# Designing a minibinder against a DUF6575 protein

The target is a DUF6575 domain-containing protein from Chloroflexota, and the sequence used may be one domain of it.

Target sequence: MLSEIKGTLLPKPPLRRLSLDLVLDYYDRPRILLERDPEGQLYLVWWSDEDGDLERWICLPLGKSRLLAISSGAMSPREAMDNPEDGYLLAVDTDTTDTIVRAVKTTTAAFPQDALPRPEATLIIPMPVSL

Starting binder, 63 residues in three helices: MSEEERERREQLEVMKPFLEREARRGNERAARLLSIVERAPNPSSPSFDFLLRRYDRLRREVQ

A model of the two together, with the target as the first chain:
């Protein structure tokens, strides 16, 4: 069973699905993605953990400058998550139908160390975004 | 090849025998991880860490 993540629980039904913008890493399936909400807010979506029927995803809101810093290699994904522009990131749990069953506003301090990207990991985004 | 990539390739070779044994014993989590290791062994992927962490957790639980 996934460990509980401390933070502010979001209302489950209105947490909207994000639209795929780009698959950034497809290891065995998409594991790191760039997604947008209907208002155009960009998120770095990073697979964090799984147990049984649940998967946990990190969804980090990104602005233009942060996206450029990550895509150029000037900032690691871990540094971006540790220093979120909006003061938070989301821990999102989904079931086998990709339905969100829990979402929490939180910070990396609430995660086990092994559920976060390694500090030295880099992510090259293959195309410049229109910002 | 970076030192990180070399370390990850070595870690994959360490994972496989353990995962194979546990999968033969009917451990479904081990079977899923083994399937991933066999089909997508890209050590340069940023997602490699999820394999390593899942392996480490499974190993501790079996021990």
């Amino acid at each position: 069973m996934l460990s509980e993540i401390k933070g502010t629980l979001l209302p489950k039904p209105p947490l909207r699905r994000l639209s795929l913008d780009l698959v950034l890493d497809y290891y065995d399936r998409p594991r790191i993605l760039l997604e947008r909400d209907p208002e155009g807010q960009l998120y770095l979506v990073w697979w964090s953990d799984e147990d049984g029927d649940l998967e946990r995803w990190i969804c980090l809101p990104l602005g233009k400058s942060r996206l450029l810093a990550i895509s150029s290699g000037a900032m690691s994904p871990r540094e971006a998550m540790d220093n979120p522009e909006d003061g938070y990131l989301l821990a999102v749990d989904t079931d086998t139908t990709d339905t969100i069953v829990r979402a929490v506003k939180t910070t990396t301090a609430a995660f086990p160390q092994d559920a976060l990207p390694r500090p030295e990991a880099t992510l090259i985004i293959p195309m410049p975004v229109s910002l | 090849m970076s030192e990180e990539e070399r370390e990850r390739r070595e870690q994959l070779e360490v994972m496989k025998p353990f995962l194979e044994r546990e999968a033969r014993r009917g451990n479904e989590r081990a079977a899923r991880l083994l399937s991933i290791v066999e089909r997508a062994p890209n050590p340069s992927s940023p997602s490699f860490d999820f394999l390593l962490r899942r392996y480490d957790r499974l190993r501790r639980e079996v021990q």

The target site mixes aromatic and aliphatic residues (Tyr27, Ile32, Trp46, Trp47) with acidic ones (Asp25, Asp28, Asp49, Glu50, Asp51). A loop contributes Asp114 and Arg118. All structures and binding changes here are computed from modelled interfaces rather than measured. Each step alters the current lead, the best design so far, and only predicted improvements are carried forward.

Step 1. D49E+F50M+R57L alters binder helix 3, where Asp49 pairs with target Arg118, Phe50 lies against target Tyr27, Arg31 and Trp47, and Arg57 pairs with target Asp49 and Asp114. The model expects binding to fall. It cannot place the variant reliably, so contacts offer no explanation, and no single replacement can be blamed.

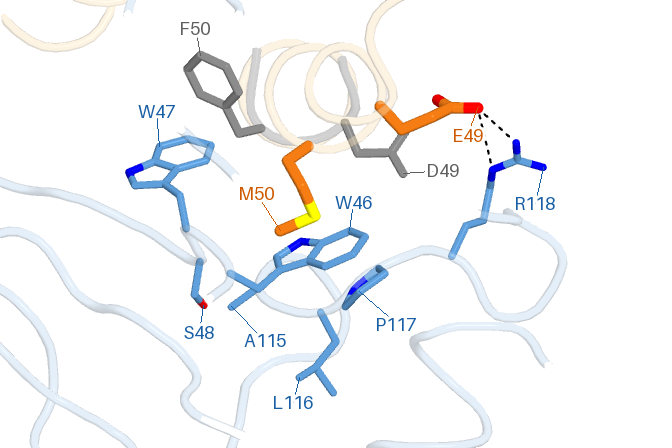
F50M and D49E near target Trp46, Trp47 and Arg118, with old side chains gray, new ones orange and target residues blue. Only one of the repeated predictions is pictured each time, with dashes for its possible hydrogen bonds; only those that persist from model to model count as bonds in the text.

Step 2. S45D replaces a binder loop serine that hydrogen-bonds to target Asp25 and touches target Tyr27. Predicted binding gets worse. The bound arrangement is uncertain, but a carboxylate would plausibly repel the aspartate that the hydroxyl partners.

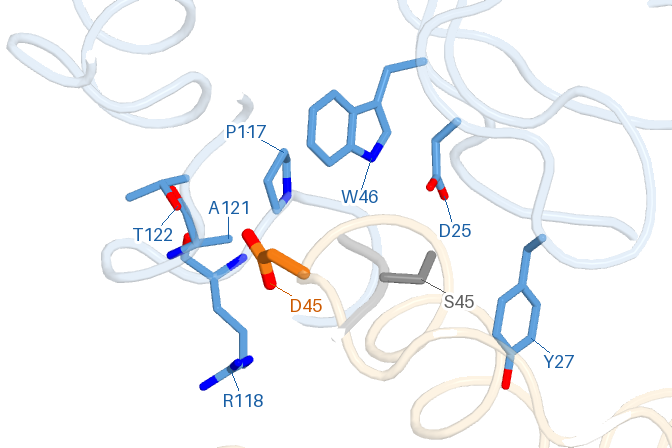
S45D laid onto the earlier design's pose, near target Asp25 and Tyr27.

Step 3. A40G+S47I+F50M changes three binder residues that rest against target Tyr27. Ser47 also hydrogen-bonds to target Asp25 and touches target Arg31, while Phe50 meets target Arg31 and Trp47. The variant gains predicted affinity and becomes the current lead. The Gly40 backbone now hydrogen-bonds to target Tyr27, Ile47 trades the serine's hydrogen bonds for contact with target Ile32 and Trp47, and Met50 settles between target residues 46–48 and 115–117. Broader nonpolar packing may explain the gain, though the credit cannot be divided.

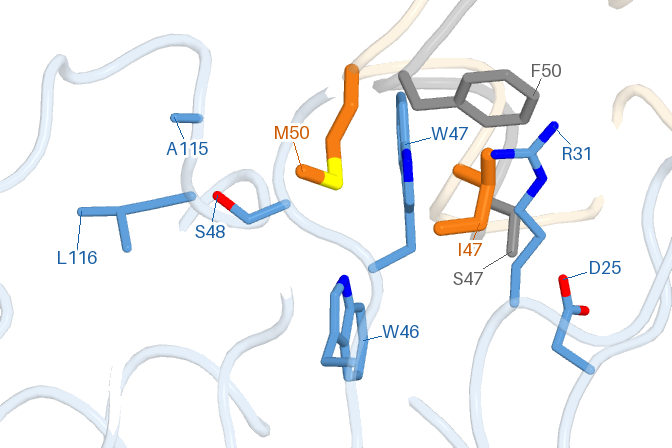
F50M and S47I near target Asp25, Trp46, Trp47 and Leu116.

Step 4. E38R+I47S changes binder Glu38, which has no lasting target contact, and Ile47, which sits against target Tyr27, Arg31, Ile32 and Trp47. Predicted affinity sinks below the current lead's. Ser47 recovers a bond to target Asp25, but the binder shifts and Gly40 loses its hydrogen bond. Nonpolar bulk seems to suit position 47 better, although the charge reversal may also contribute.

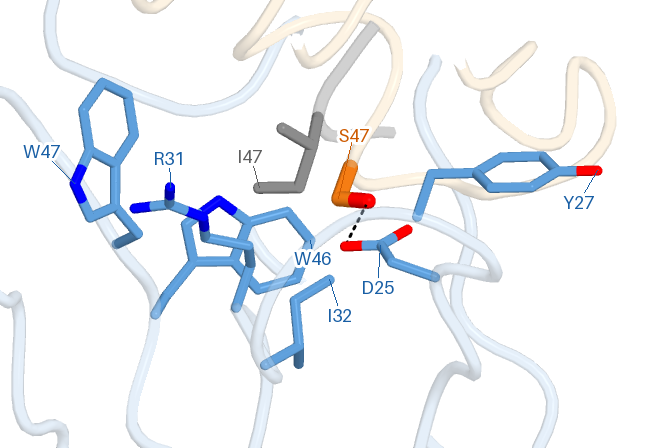
I47S near target Asp25, Tyr27, Ile32 and Trp47.

Step 5. R54K replaces a binder helix 3 arginine that touches target Trp47, pairs with target Asp49 and bonds to the target backbone at Ser48 and Asp114. It strengthens the modelled association and is kept. Lysine preserves these contacts and also rests against target Asp114. Binder Ile36 reaches target Trp47, and binder Arg29 switches from target Asp51 to target Asp49 and the Glu50 backbone. The smaller cation may let its neighbours fit better.

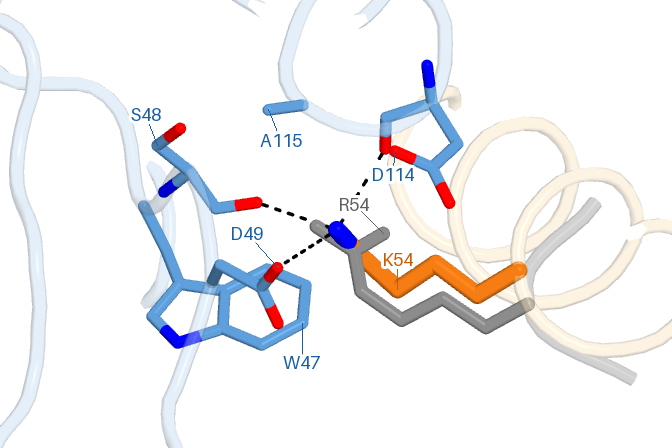
R54K near target Trp47, Asp49 and Asp114.

Step 6. N42D changes a binder loop residue that only grazes target Tyr27. The model expects binding to fall sharply. Asp42 still grazes the ring, but binder Arg29 loses both its interactions and binder Arg39 loses a salt bridge to target Asp28. Extra negative charge near an acidic surface is a possible cause.

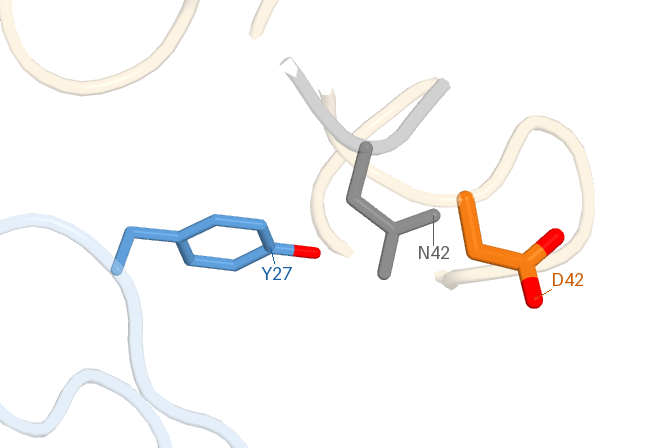
N42D beside target Tyr27.

Step 7. S45Y+M50L+L51V replaces binder Ser45, bonded to target Asp25; Met50, lodged between target Trp46 and residues 115–117; and Leu51, against target Tyr27 and Trp47. Predicted binding gets much worse. No dependable pose emerges. The new shapes may fit poorly, but their effects cannot be separated.

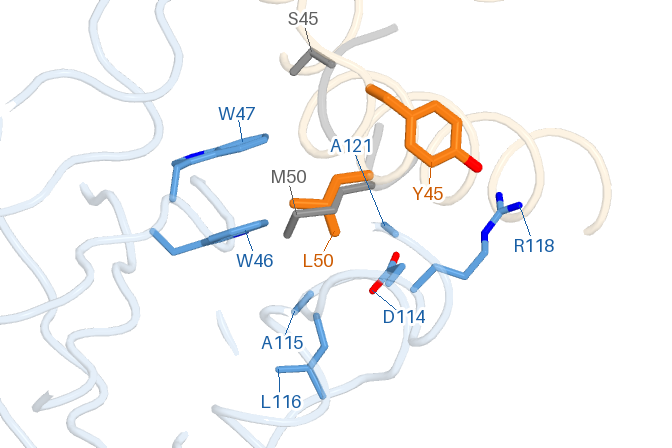
M50L and S45Y near target Trp46, Trp47 and Leu116.

Step 8. R29E reverses the charge of a binder helix 2 residue that pairs with target Asp49 and bonds to the backbone of target Glu50. The variant suffers a large loss of predicted affinity. Its placement is unresolved, but glutamate cannot make that salt bridge and probably repels the acidic strand.

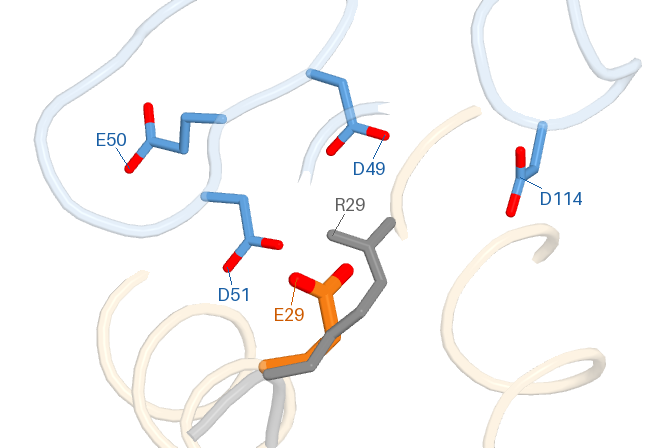
R29E laid onto the earlier design's pose, near target Asp49, Glu50 and Asp51.

Step 9. R29N puts a neutral amide in place of the same partner of target Asp49 and Glu50. Computed affinity sinks far below the current lead's. Asn29 holds no steady contact, and binder Lys54 loses its packing against target Asp49. Since a neutral residue also fares badly, arginine's reach and positive charge appear to matter in themselves.

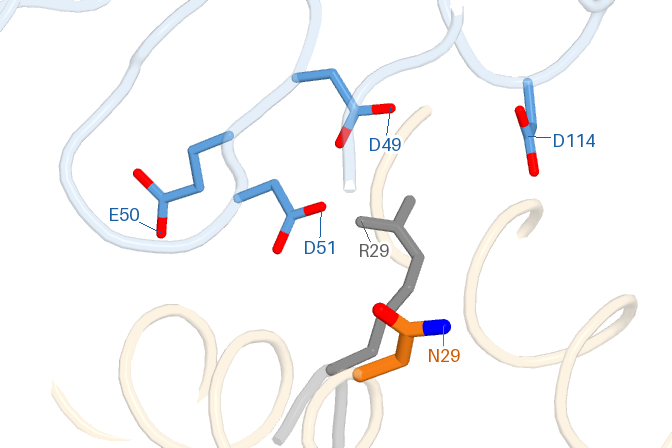
R29N near target Asp49, Glu50 and Asp51.

Step 10. G40A+K54R reverts binder Gly40, bonded to target Tyr27, and Lys54, which contacts target Trp47, Ser48, Asp49 and Asp114. The pair weakens the modelled association. Ala40 keeps the backbone bond and Arg54 adds a salt bridge to target Asp114, yet binder Arg29 returns to target Asp51 and binder Ile36 leaves target Trp47. This mirrors step 5, suggesting that the neighbours' arrangement outweighs an extra salt bridge.

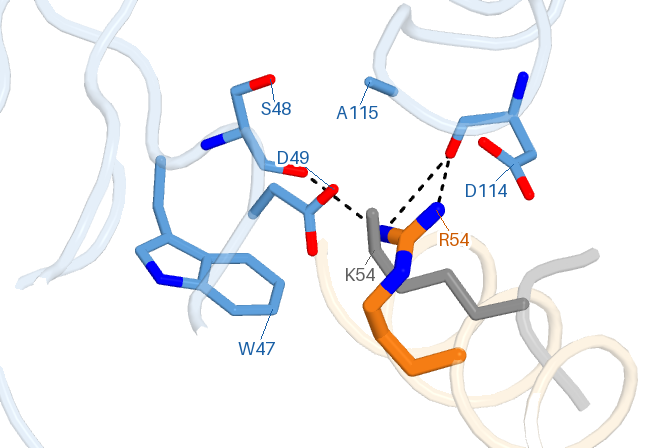
K54R near target Trp47, Asp49 and Asp114.

Step 11. D49P replaces the binder aspartate that pairs with target Arg118. The model expects binding to fall steeply. Pro49 still touches that arginine but cannot balance its charge, and binder Arg53 now lies close to it. Unfavorable electrostatics are a likely cause, and proline may also strain helix 3.

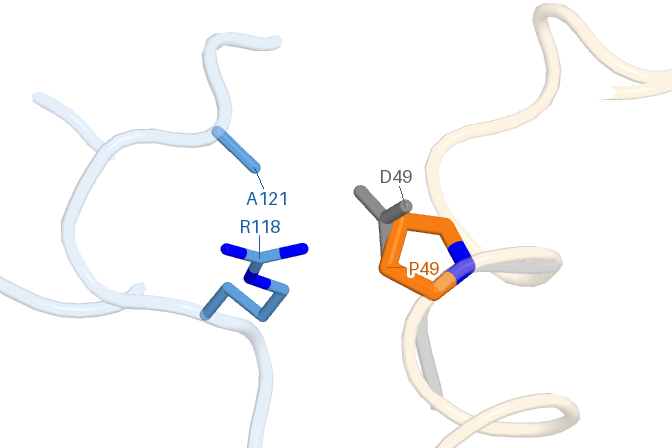
D49P near target Arg118 and Ala121.

Step 12. N42L+I47L+R53Y changes binder Asn42, at the edge of target Tyr27; Ile47, against target Tyr27, Arg31, Ile32 and Trp47; and Arg53, bonded to the target backbone at Gln113 and Leu116. Predicted binding gets far worse. Without a reliable pose, altered packing and lost hydrogen bonds remain only candidate explanations.

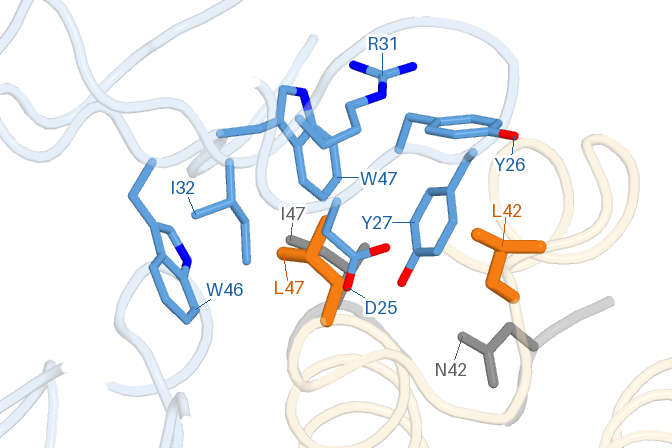
I47L and N42L near target Tyr27, Ile32 and Trp47.

Step 13. E3P changes a residue at the start of binder helix 1 with no lasting target contact. The variant roughly keeps its predicted affinity and is not adopted. Pro3 makes no steady contact either, and a helix's first turn generally tolerates proline.

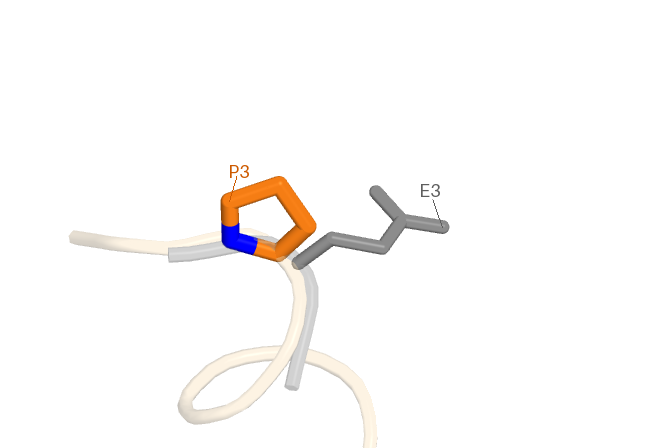
E3P, with no target residue close enough to draw.

Step 14. E20R+S44M changes binder Glu20 in helix 1 and Ser44 in a loop, neither steadily touching the target. Predicted affinity rises above the current lead's, and both replacements are kept. Neither new residue engages the target, though binder Met50 gains contact with target Trp47 and binder Arg39 loses packing against target Asp28. The contacts do not clearly explain the gain; a more positive binder may suit the acidic site.

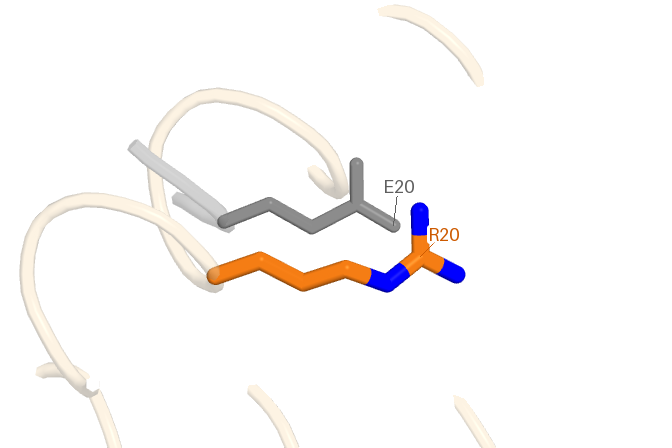
E20R, with no target residue close enough to draw.

Step 15. P46H+R57V replaces binder Pro46, which rests on target Ile32 and Trp46, and Arg57, paired with target Asp114. Together they greatly weaken the modelled association. His46 merely brushes target Glu50, Val57 scarcely reaches target Thr96, and binder Arg29 and Gly40 lose hydrogen bonds. Lost packing, lost charge pairing or both could be responsible.

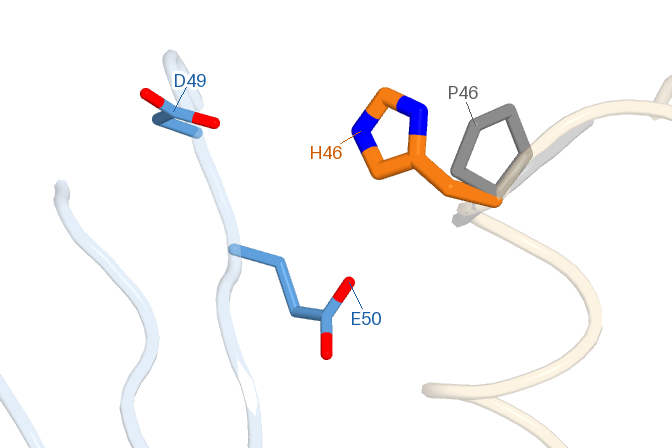
P46H near target Asp49 and Glu50, with the old binder laid onto the new pose.

Step 16. L12R replaces a binder helix 1 leucine that lightly touches target Tyr27. The model expects binding to rise, and the replacement is kept. Arg12 has no steady partner, while binder Arg39 regains target Asp28 and binder Asn42 leaves target Tyr27. Direct contacts explain little, but long-range attraction is again plausible.

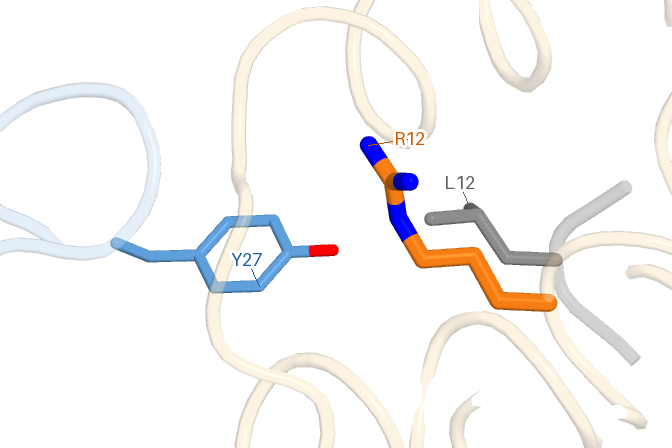
L12R near target Tyr27.

The best design carries L12R+E20R+A40G+S44M+S47I+F50M+R54K. It has a confidently modelled interface and is predicted to bind far better than the start.

Final sequence: MSEEERERREQREVMKPFLRREARRGNERAARLLSIVERGPNPMSPIFDMLLRKYDRLRREVQ

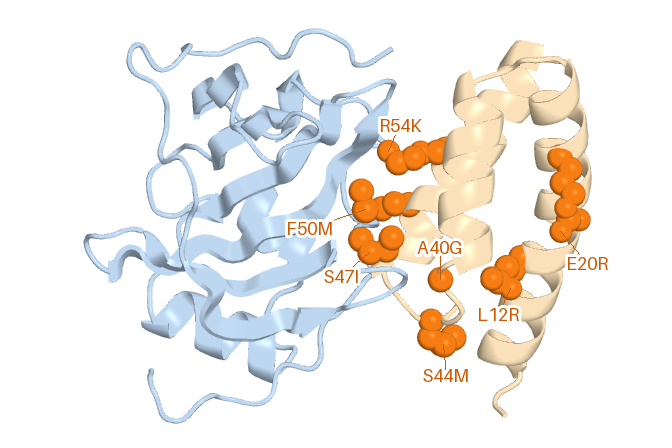
The final complex, with the target pale blue, the binder pale orange and side chains that differ from the start as orange spheres.

Against this target, the predictions favor a nonpolar centre bordered by complementary charges. Binder Ile36, Pro46, Ile47, Met50 and Leu51 together cover target Tyr27, Ile32, Trp46 and Trp47, although the evidence for those side chains comes from contacts and combined replacements. Small binder loop residues, Gly40 and Ser45, supply hydrogen bonds.

Around that centre, the predictions favor binder arginine at 29 and lysine at 54 facing target Asp49, and aspartate at 49 facing target Arg118. Binder Arg53 and Arg57 engage the target loop around Asp114, and added positive charge on helix 1 appears helpful. The predictions argue against acidic residues at binder positions 29, 42 and 45, a short neutral residue at 29, and proline at 49.